Fitting a helical minibinder to a DUF1076 protein

The site on this DUF1076 domain-containing protein from Enterobacteriaceae posed a problem of mixed chemistry. Its helices exposed oily side chains beside polar and charged ones, so a binder had to cover the first kind without stranding the second away from water. Every structure and outcome described here was computed, not measured.

Target sequence: MADSVENQLNGGNSFLDVFSTYMGQVISEFMHSNDNRIELLQRRLHSCSFLVNIEEMSYIDEALQCPITLAIPQRGVFLRNAEGSRVCSLYDEMALSRIINDGMHHPLSREPITLSMLVAREQCEFDCSIGHFTVRSDCYSV

Starting binder: SIKETFKELRKRSRKLFKRAKEKKDAKAFIAWLKAWMSVLEIIKEEMKKTGIRDDRLYRKIDMLYEAASVLIEIAEKEEKEKKKKKKKKKK

In silico complex, binder last:
């Protein structure tokens, strides 16, 4: 069944109204799905966050600075520098939480932040040979 | 941000929609469809990158994109035919 575009425009009760309704539905459904994703990211962020012990980690001051705040966080979390990267950086929990809530992209890679990018403290170690934190190769999620 | 992008697009869409409907303006109709196709592309790419697995939403996006694309082709063909008839009349 073929409908004429001219008839839809001329009818006034048109495809335009139906198409607009469906576009609104798509945006609403996407925003709902995105809100669910943000909630999961926030739960992962909180579960991976930890109190930064400067005395335990103090010999690597530059590596402890959050790329967002440029200060050593009180409560931090490790975030992979890009999707699938072994290299990670320490972020201030509250600053990263704000980025996630606002739907902003990763500060370094500019891609969307994913659950796999948020790594537990015990799964990260400092690699003196490259001067960066890295994710241990025996991590359970790829 | 994506929220601000959708706000601006909704403002432009209302303007184009009103012009397309009230003045039967094929150019405004085509521009309106193209703007929404761009929105659908942005949503689909964001879903891919973030790992959203809403299969119904993917299907709905693809259907709307295809429908808009077909309608643009029809509208462009009809405008070409109108211009061709106008040229013949002038000669």

The 91-residue binder laid three helices against target residues including Leu16, Phe19, Met23, Ile27 and Phe30. Each mutant carried swaps in the binder and was compared with the current lead, initially the starting design.

Mutant 1. Phenylalanine 17 went to leucine, leucine 57 to tryptophan, alanine 68 to leucine and leucine 71 to arginine. The originals touched, respectively, target Leu16; Val26, Glu29 and Phe30; Phe19; and Phe15. The model indicated a greatly weakened interface and could not place the binder reliably. Extra bulk at 57 and 68, or charge beside Phe15, may have disrupted the fit.

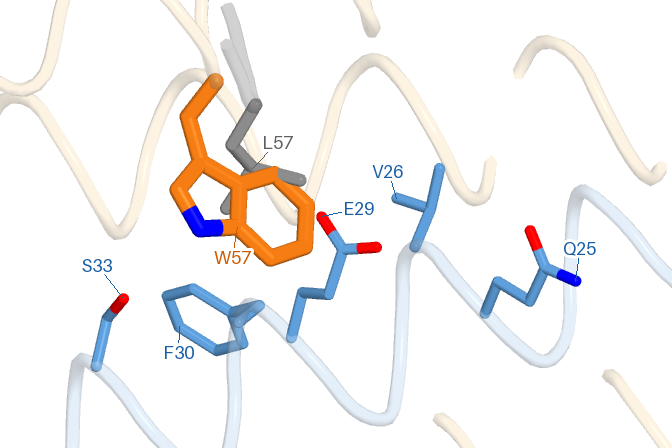
Leucine 57 to tryptophan, overlaid on the earlier pose near target Val26, Glu29 and Phe30, with the old side chain gray, the new orange and the target blue. These views use one predicted model apiece and draw its polar contacts as dashes; only those that persist from model to model count as bonds in the text.

Mutant 2. Arginine 10, against target Ile27, became methionine, and isoleucine 52, a loop residue against target Phe30, Ser33, Asn34 and Arg37, became valine. Predicted binding was impaired. Met10 still met Ile27, but Val52 only grazed Ser33 and Arg37, suggesting that it was too short to fill the space.

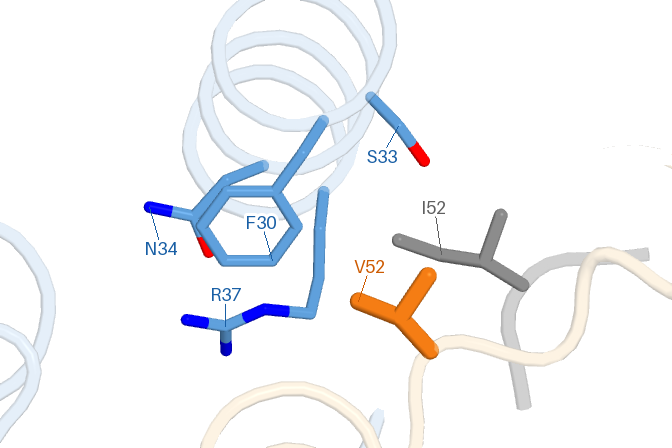
Isoleucine 52 to valine, with target Phe30, Ser33, Asn34 and Arg37.

Mutant 3. Methionine 47, resting on target Phe30, became arginine, and glutamate 78, brushing target Ser4, became aspartate. This variant was expected to associate far less readily than the current lead. No dependable pose emerged. Forcing a charge against the Phe30 ring was the likelier fault, although neither swap was tested alone.

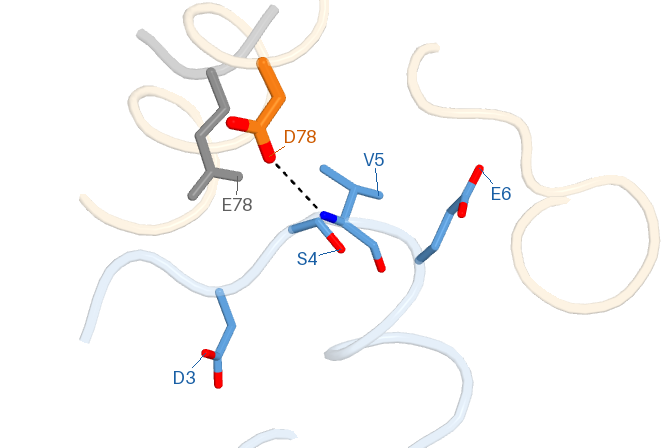
Glutamate 78 to aspartate, with target Asp3, Ser4, Val5 and Glu6.

Mutant 4. Lysine 3, which lay on target Met31 from the first helix, became arginine. The modelled interface strengthened, and this mutant became the current lead. Arg3 kept the Met31 contact and added a salt bridge to target Asp35, probably because its longer, broader charged end could reach the carboxylate. Elsewhere, binder Glu78 met target Val5, while binder Asp54 lost a hydrogen bond to target Ser33.

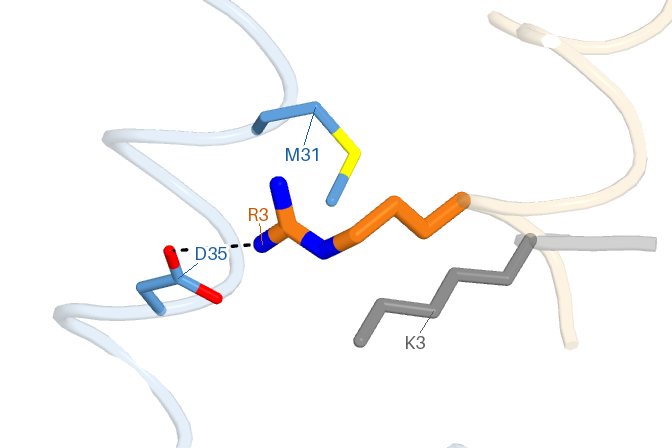
Lysine 3 to arginine, with target Met31 and Asp35.

Mutant 5. Arginine 3, engaging target Met31 and Asp35, became glutamate, and isoleucine 74, without a steady partner, became threonine. Computed binding suffered. Glu3 still lay on Met31 but lost the salt bridge, and Thr74 merely skimmed target Asp3. Placing a negative charge near Asp35 was a plausible cause.

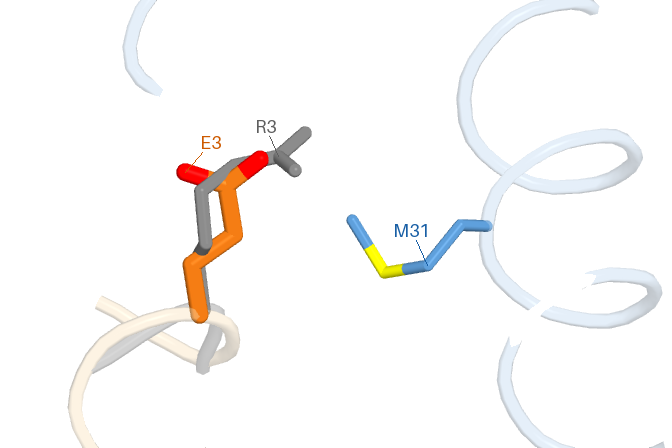
Arginine 3 to glutamate beside target Met31, with the old binder overlaid on the new pose.

Mutant 6. Isoleucine 43, nestled against target Ile27 and Phe30 from the second helix, became tyrosine. The variant was predicted to associate much less readily, and its placement became uncertain. This lone swap suggested that the middle of the oily patch could not accommodate a large ring with a polar tip.

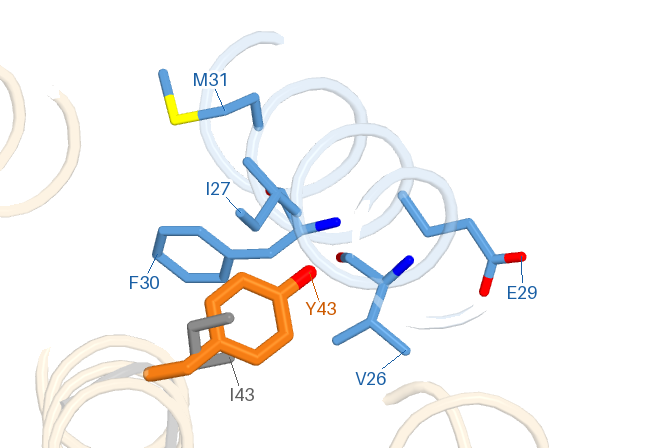
Isoleucine 43 to tyrosine, overlaid on the earlier pose near target Val26, Ile27 and Phe30.

Mutant 7. Leucine 57 went to valine, methionine 63 to glutamate, and leucines 64 and 71 to isoleucine. Leu57 had touched target Val26, Glu29 and Phe30; Met63 nothing consistently; Leu64 target Phe19, Tyr22 and Met23; and Leu71 target Phe15. The model showed a severely weakened interface. Both isoleucines kept their partners and Glu63 hydrogen-bonded to Tyr22, but Val57 retained only Glu29. Lost packing may have combined with strain from three beta-branched residues, which suit helices less well than leucine.

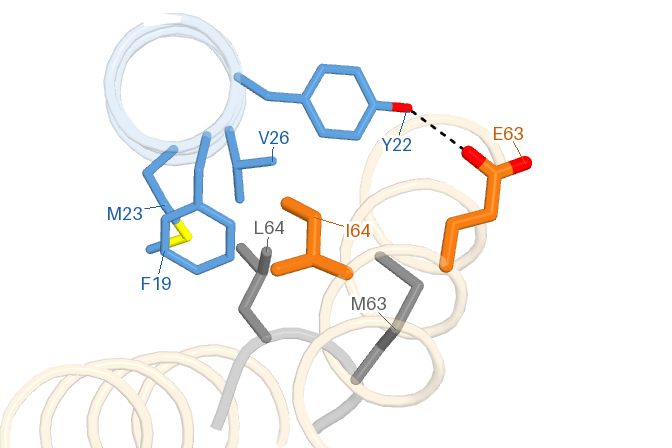
Leucine 64 to isoleucine and methionine 63 to glutamate, with target Phe19, Tyr22, Met23 and Val26.

Mutant 8. Glutamate 46, against target Phe30, became tyrosine, and isoleucine 74, with no regular partner, became glutamate. Predicted binding improved, and both swaps entered the current lead. Tyr46 lay against target Phe30, Asn34 and Gly103 and hydrogen-bonded to Asn34, while Glu74 made no steady contact. A ring with a hydroxyl seemed well suited to this border between oily and polar surface, though the swaps were not separated.

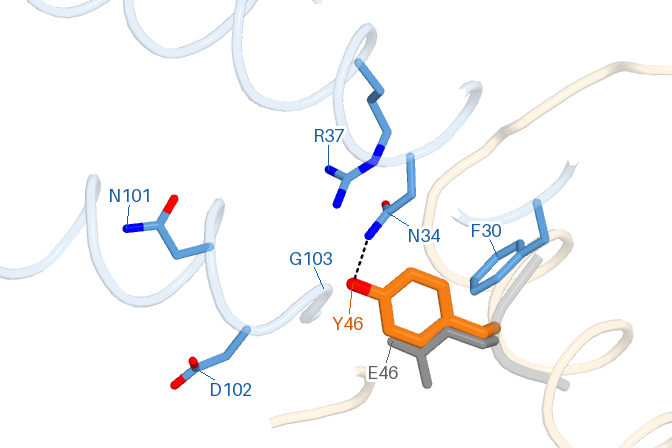
Glutamate 46 to tyrosine, with target Phe30, Asn34, Arg37 and Gly103.

Mutant 9. Arginine 10, now just brushing target Gly24 and Ile27, became lysine, and leucine 64, against target Phe19, Tyr22, Met23 and Val26, became threonine. The variant was expected to associate less readily than the current lead. Lys10 had no steady partner, and Thr64 lost Val26. Shorter reach at either position, or threonine's poorer fit in a helix, could have been responsible.

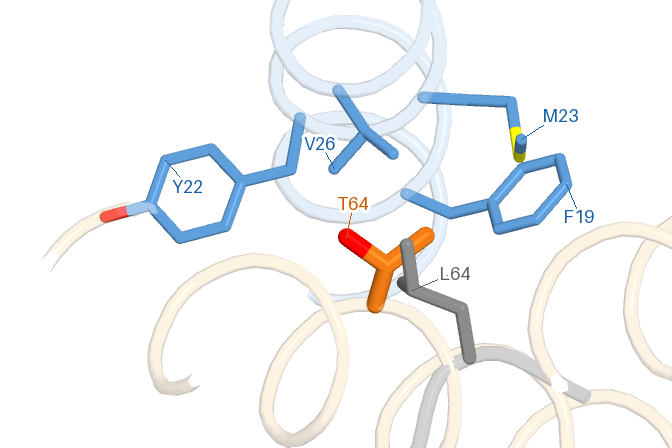
Leucine 64 to threonine, with target Phe19, Tyr22, Met23 and Val26.

Mutant 10. Phenylalanines 6 and 17 went to leucine, lysine 49 to arginine and aspartate 55 to glutamate. Phe6 had touched target Ile27, Phe30 and Met31, and Lys49 target His105; the other two lacked steady partners. The modelled interface strengthened, and all four swaps were carried forward. Arg49 lay against target Met104 and His105 and hydrogen-bonded to the Gly103 backbone. Leu6 kept only Phe30, Leu17 grazed target Leu16 and Ser20, and Glu55 remained unengaged. Arginine's hold on the target loop offered a likely explanation, but no mutant isolated it.

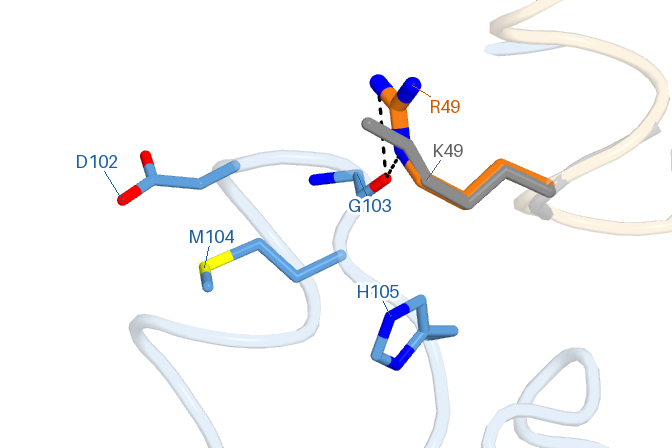
Lysine 49 to arginine, with target Gly103, Met104 and His105.

Mutant 11. Threonine 50, against target Arg37 and Gly103, became valine. Computed binding was essentially preserved, and the current lead stayed unchanged. The similarly shaped Val50 kept both contacts, implying that the hydroxyl mattered little, although binder Ile52 lost touch with target Ser33 and Arg37.

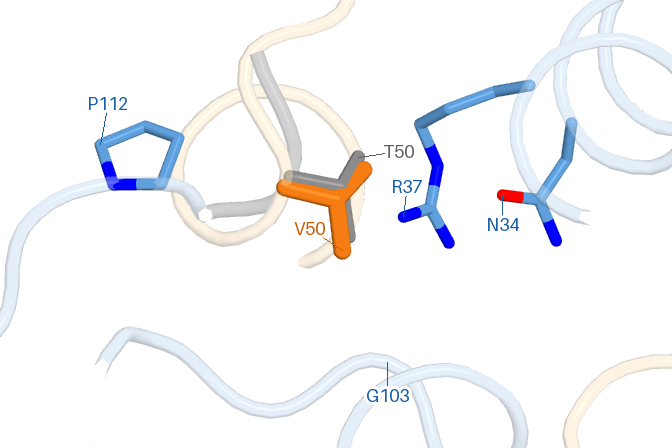
Threonine 50 to valine, with target Asn34, Arg37, Gly103 and Pro112.

Mutant 12. Alanines 26 and 68 went to isoleucine, tryptophan 36 to tyrosine and leucine 57 to glutamate. Ala26 had brushed target Val5, and Ala68 had met target Phe19. Trp36 had spanned target Phe19, Met23 and Ile27, and Leu57 target Val26, Glu29 and Phe30. The variant was predicted to associate far less readily, with no trustworthy pose. Possible causes included a smaller ring at 36, crowding at 68 and repulsion between binder Glu57 and target Glu29.

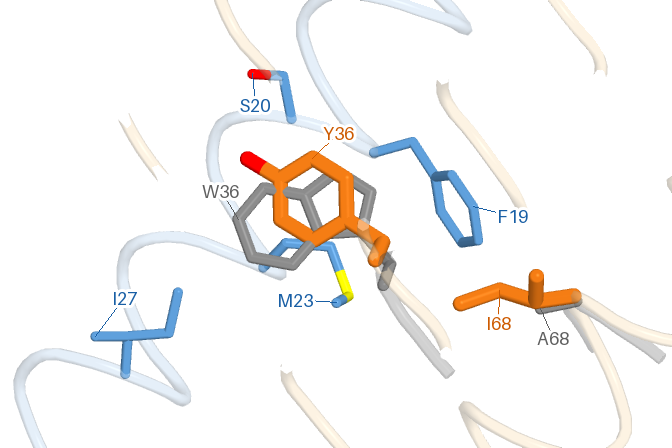
Tryptophan 36 to tyrosine and alanine 68 to isoleucine, with target Phe19, Ser20, Met23 and Ile27.

Mutant 13. Tyrosine 46 went to proline and arginine 56 to alanine. Tyr46 had touched target Phe30 and Gly103 and hydrogen-bonded to target Asn34 and Arg37, whereas Arg56 had no steady partner. The model indicated a sharply weakened interface. Pro46 kept only Phe30, Ala56 remained unengaged, and binder Arg49 and Thr50 both lost Gly103. Besides removing tyrosine's bonds, proline probably distorted the second helix.

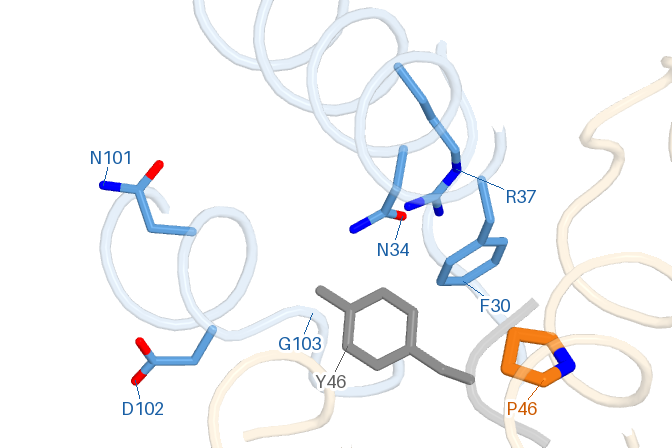
Tyrosine 46 to proline, with target Phe30, Asn34, Arg37 and Gly103.

Mutant 14. Leucine 64, against target Phe19, Tyr22 and Met23, became glutamine. Predicted binding was about the same, and the swap was not kept. Gln64 touched only Tyr22, and some nearby packing disappeared, but binder Trp32 gained target Met23 and binder Trp36 gained target Val26. The tryptophans may have compensated, allowing a polar but helix-friendly residue here.

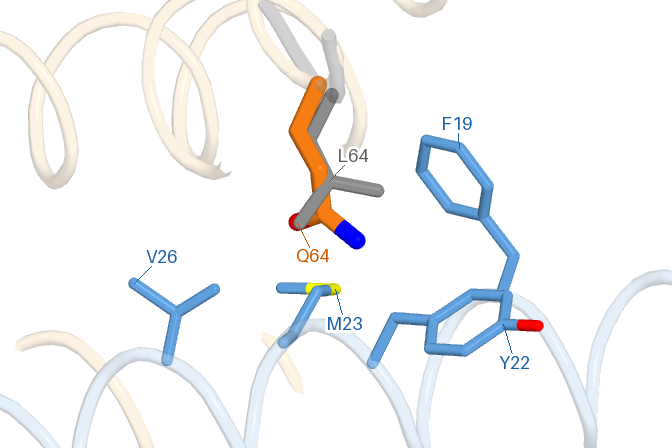
Leucine 64 to glutamine, with target Phe19, Tyr22, Met23 and Val26.

Mutant 15. Tyrosine 46 went to tryptophan, threonine 50 to glutamate, alanine 68 to asparagine and lysine 85 to phenylalanine. Tyr46 had engaged target Phe30, Asn34, Arg37 and Gly103, and Thr50 the last two. Ala68 had met target Phe19, and Lys85 had brushed target Met1. The variant was expected to associate much less readily. Trp46 lost Arg37 and Gly103, Asn68 sat against Phe19, and Phe85 found no steady partner. Glu50 gained a salt bridge to Arg37 and a hydrogen bond to target His105. These gains may have been outweighed by poorer central packing, as binder Trp36 lost Phe19 and binder Leu57 and Ile61 lost target Val26.

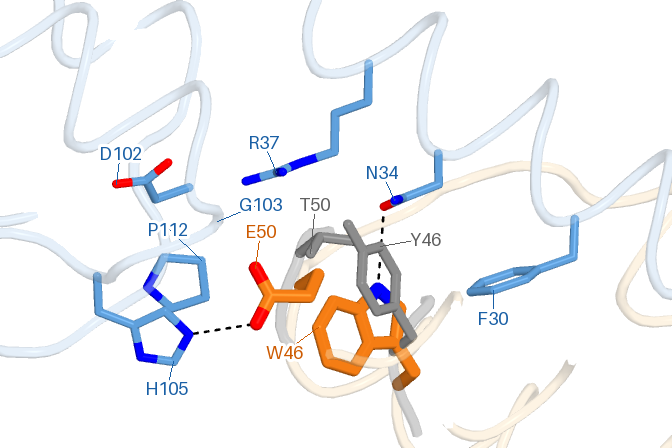
Tyrosine 46 to tryptophan and threonine 50 to glutamate, with target Phe30, Asn34, Arg37 and His105.

Mutant 16. In the loop after the second helix, glycine 51 went to lysine and aspartate 54 to glutamate. They had grazed target Pro112 and Ser33, respectively. Computed binding was badly impaired. Lys51 rested on Pro112 and Glu54 hydrogen-bonded to Ser33, though binder Ile52 lost Ser33. The contacts did not explain so large a drop; the turn may have needed glycine's flexibility or aspartate's shorter side chain.

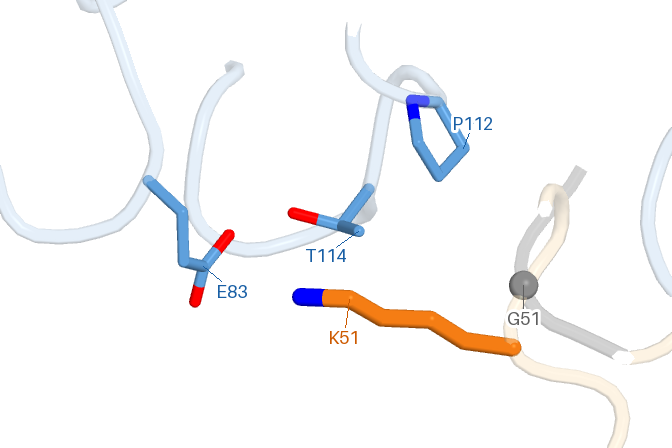
Glycine 51 to lysine, with target Glu83, Pro112 and Thr114.

Mutant 10 remained the best design, with a confidently modelled interface and far better predicted binding than the start. It differed from the start at Arg3, Leu6, Leu17, Tyr46, Arg49, Glu55 and Glu74.

Final binder: SIRETLKELRKRSRKLLKRAKEKKDAKAFIAWLKAWMSVLEIIKEYMKRTGIRDERLYRKIDMLYEAASVLIEEAEKEEKEKKKKKKKKKK

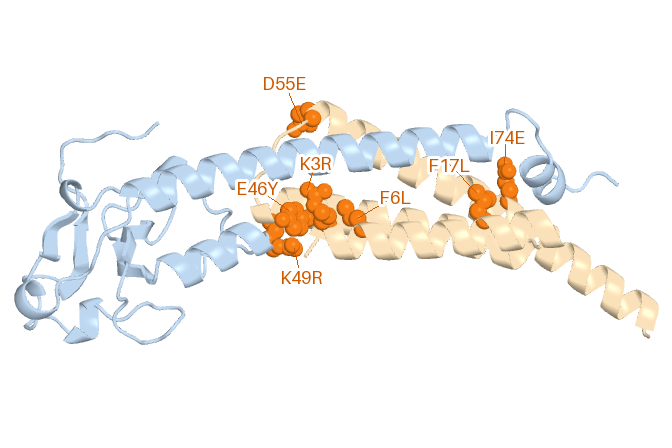
The final complex, with the target pale blue, the binder pale orange and the changed side chains as orange spheres.

The predictions favored a closely fitted oily center. Binder Phe29, Trp32 and Trp36 covered the stretch through target Leu16, Phe19, Met23 and Ile27, with a small alanine at 68 facing Phe19. Medium-sized nonpolar residues at binder positions 43, 47, 52 and 57 surrounded target Phe30. At the rim, the favored designs had long side chains able to make polar bonds: arginine at 3 for target Asp35, tyrosine at 46 for target Asn34 and Arg37, and arginine at 49 for the target Gly103 backbone. Position 50 tolerated valine, and 64 tolerated glutamine.

The predictions argued against tyrosine at 43. Less certainly, because the swaps came in groups, they disfavored bulk at 68, charge at 47 or 57, shortening at 52 or 57, an acid at 3, proline at 46 and changes to the turn at 51 and 54.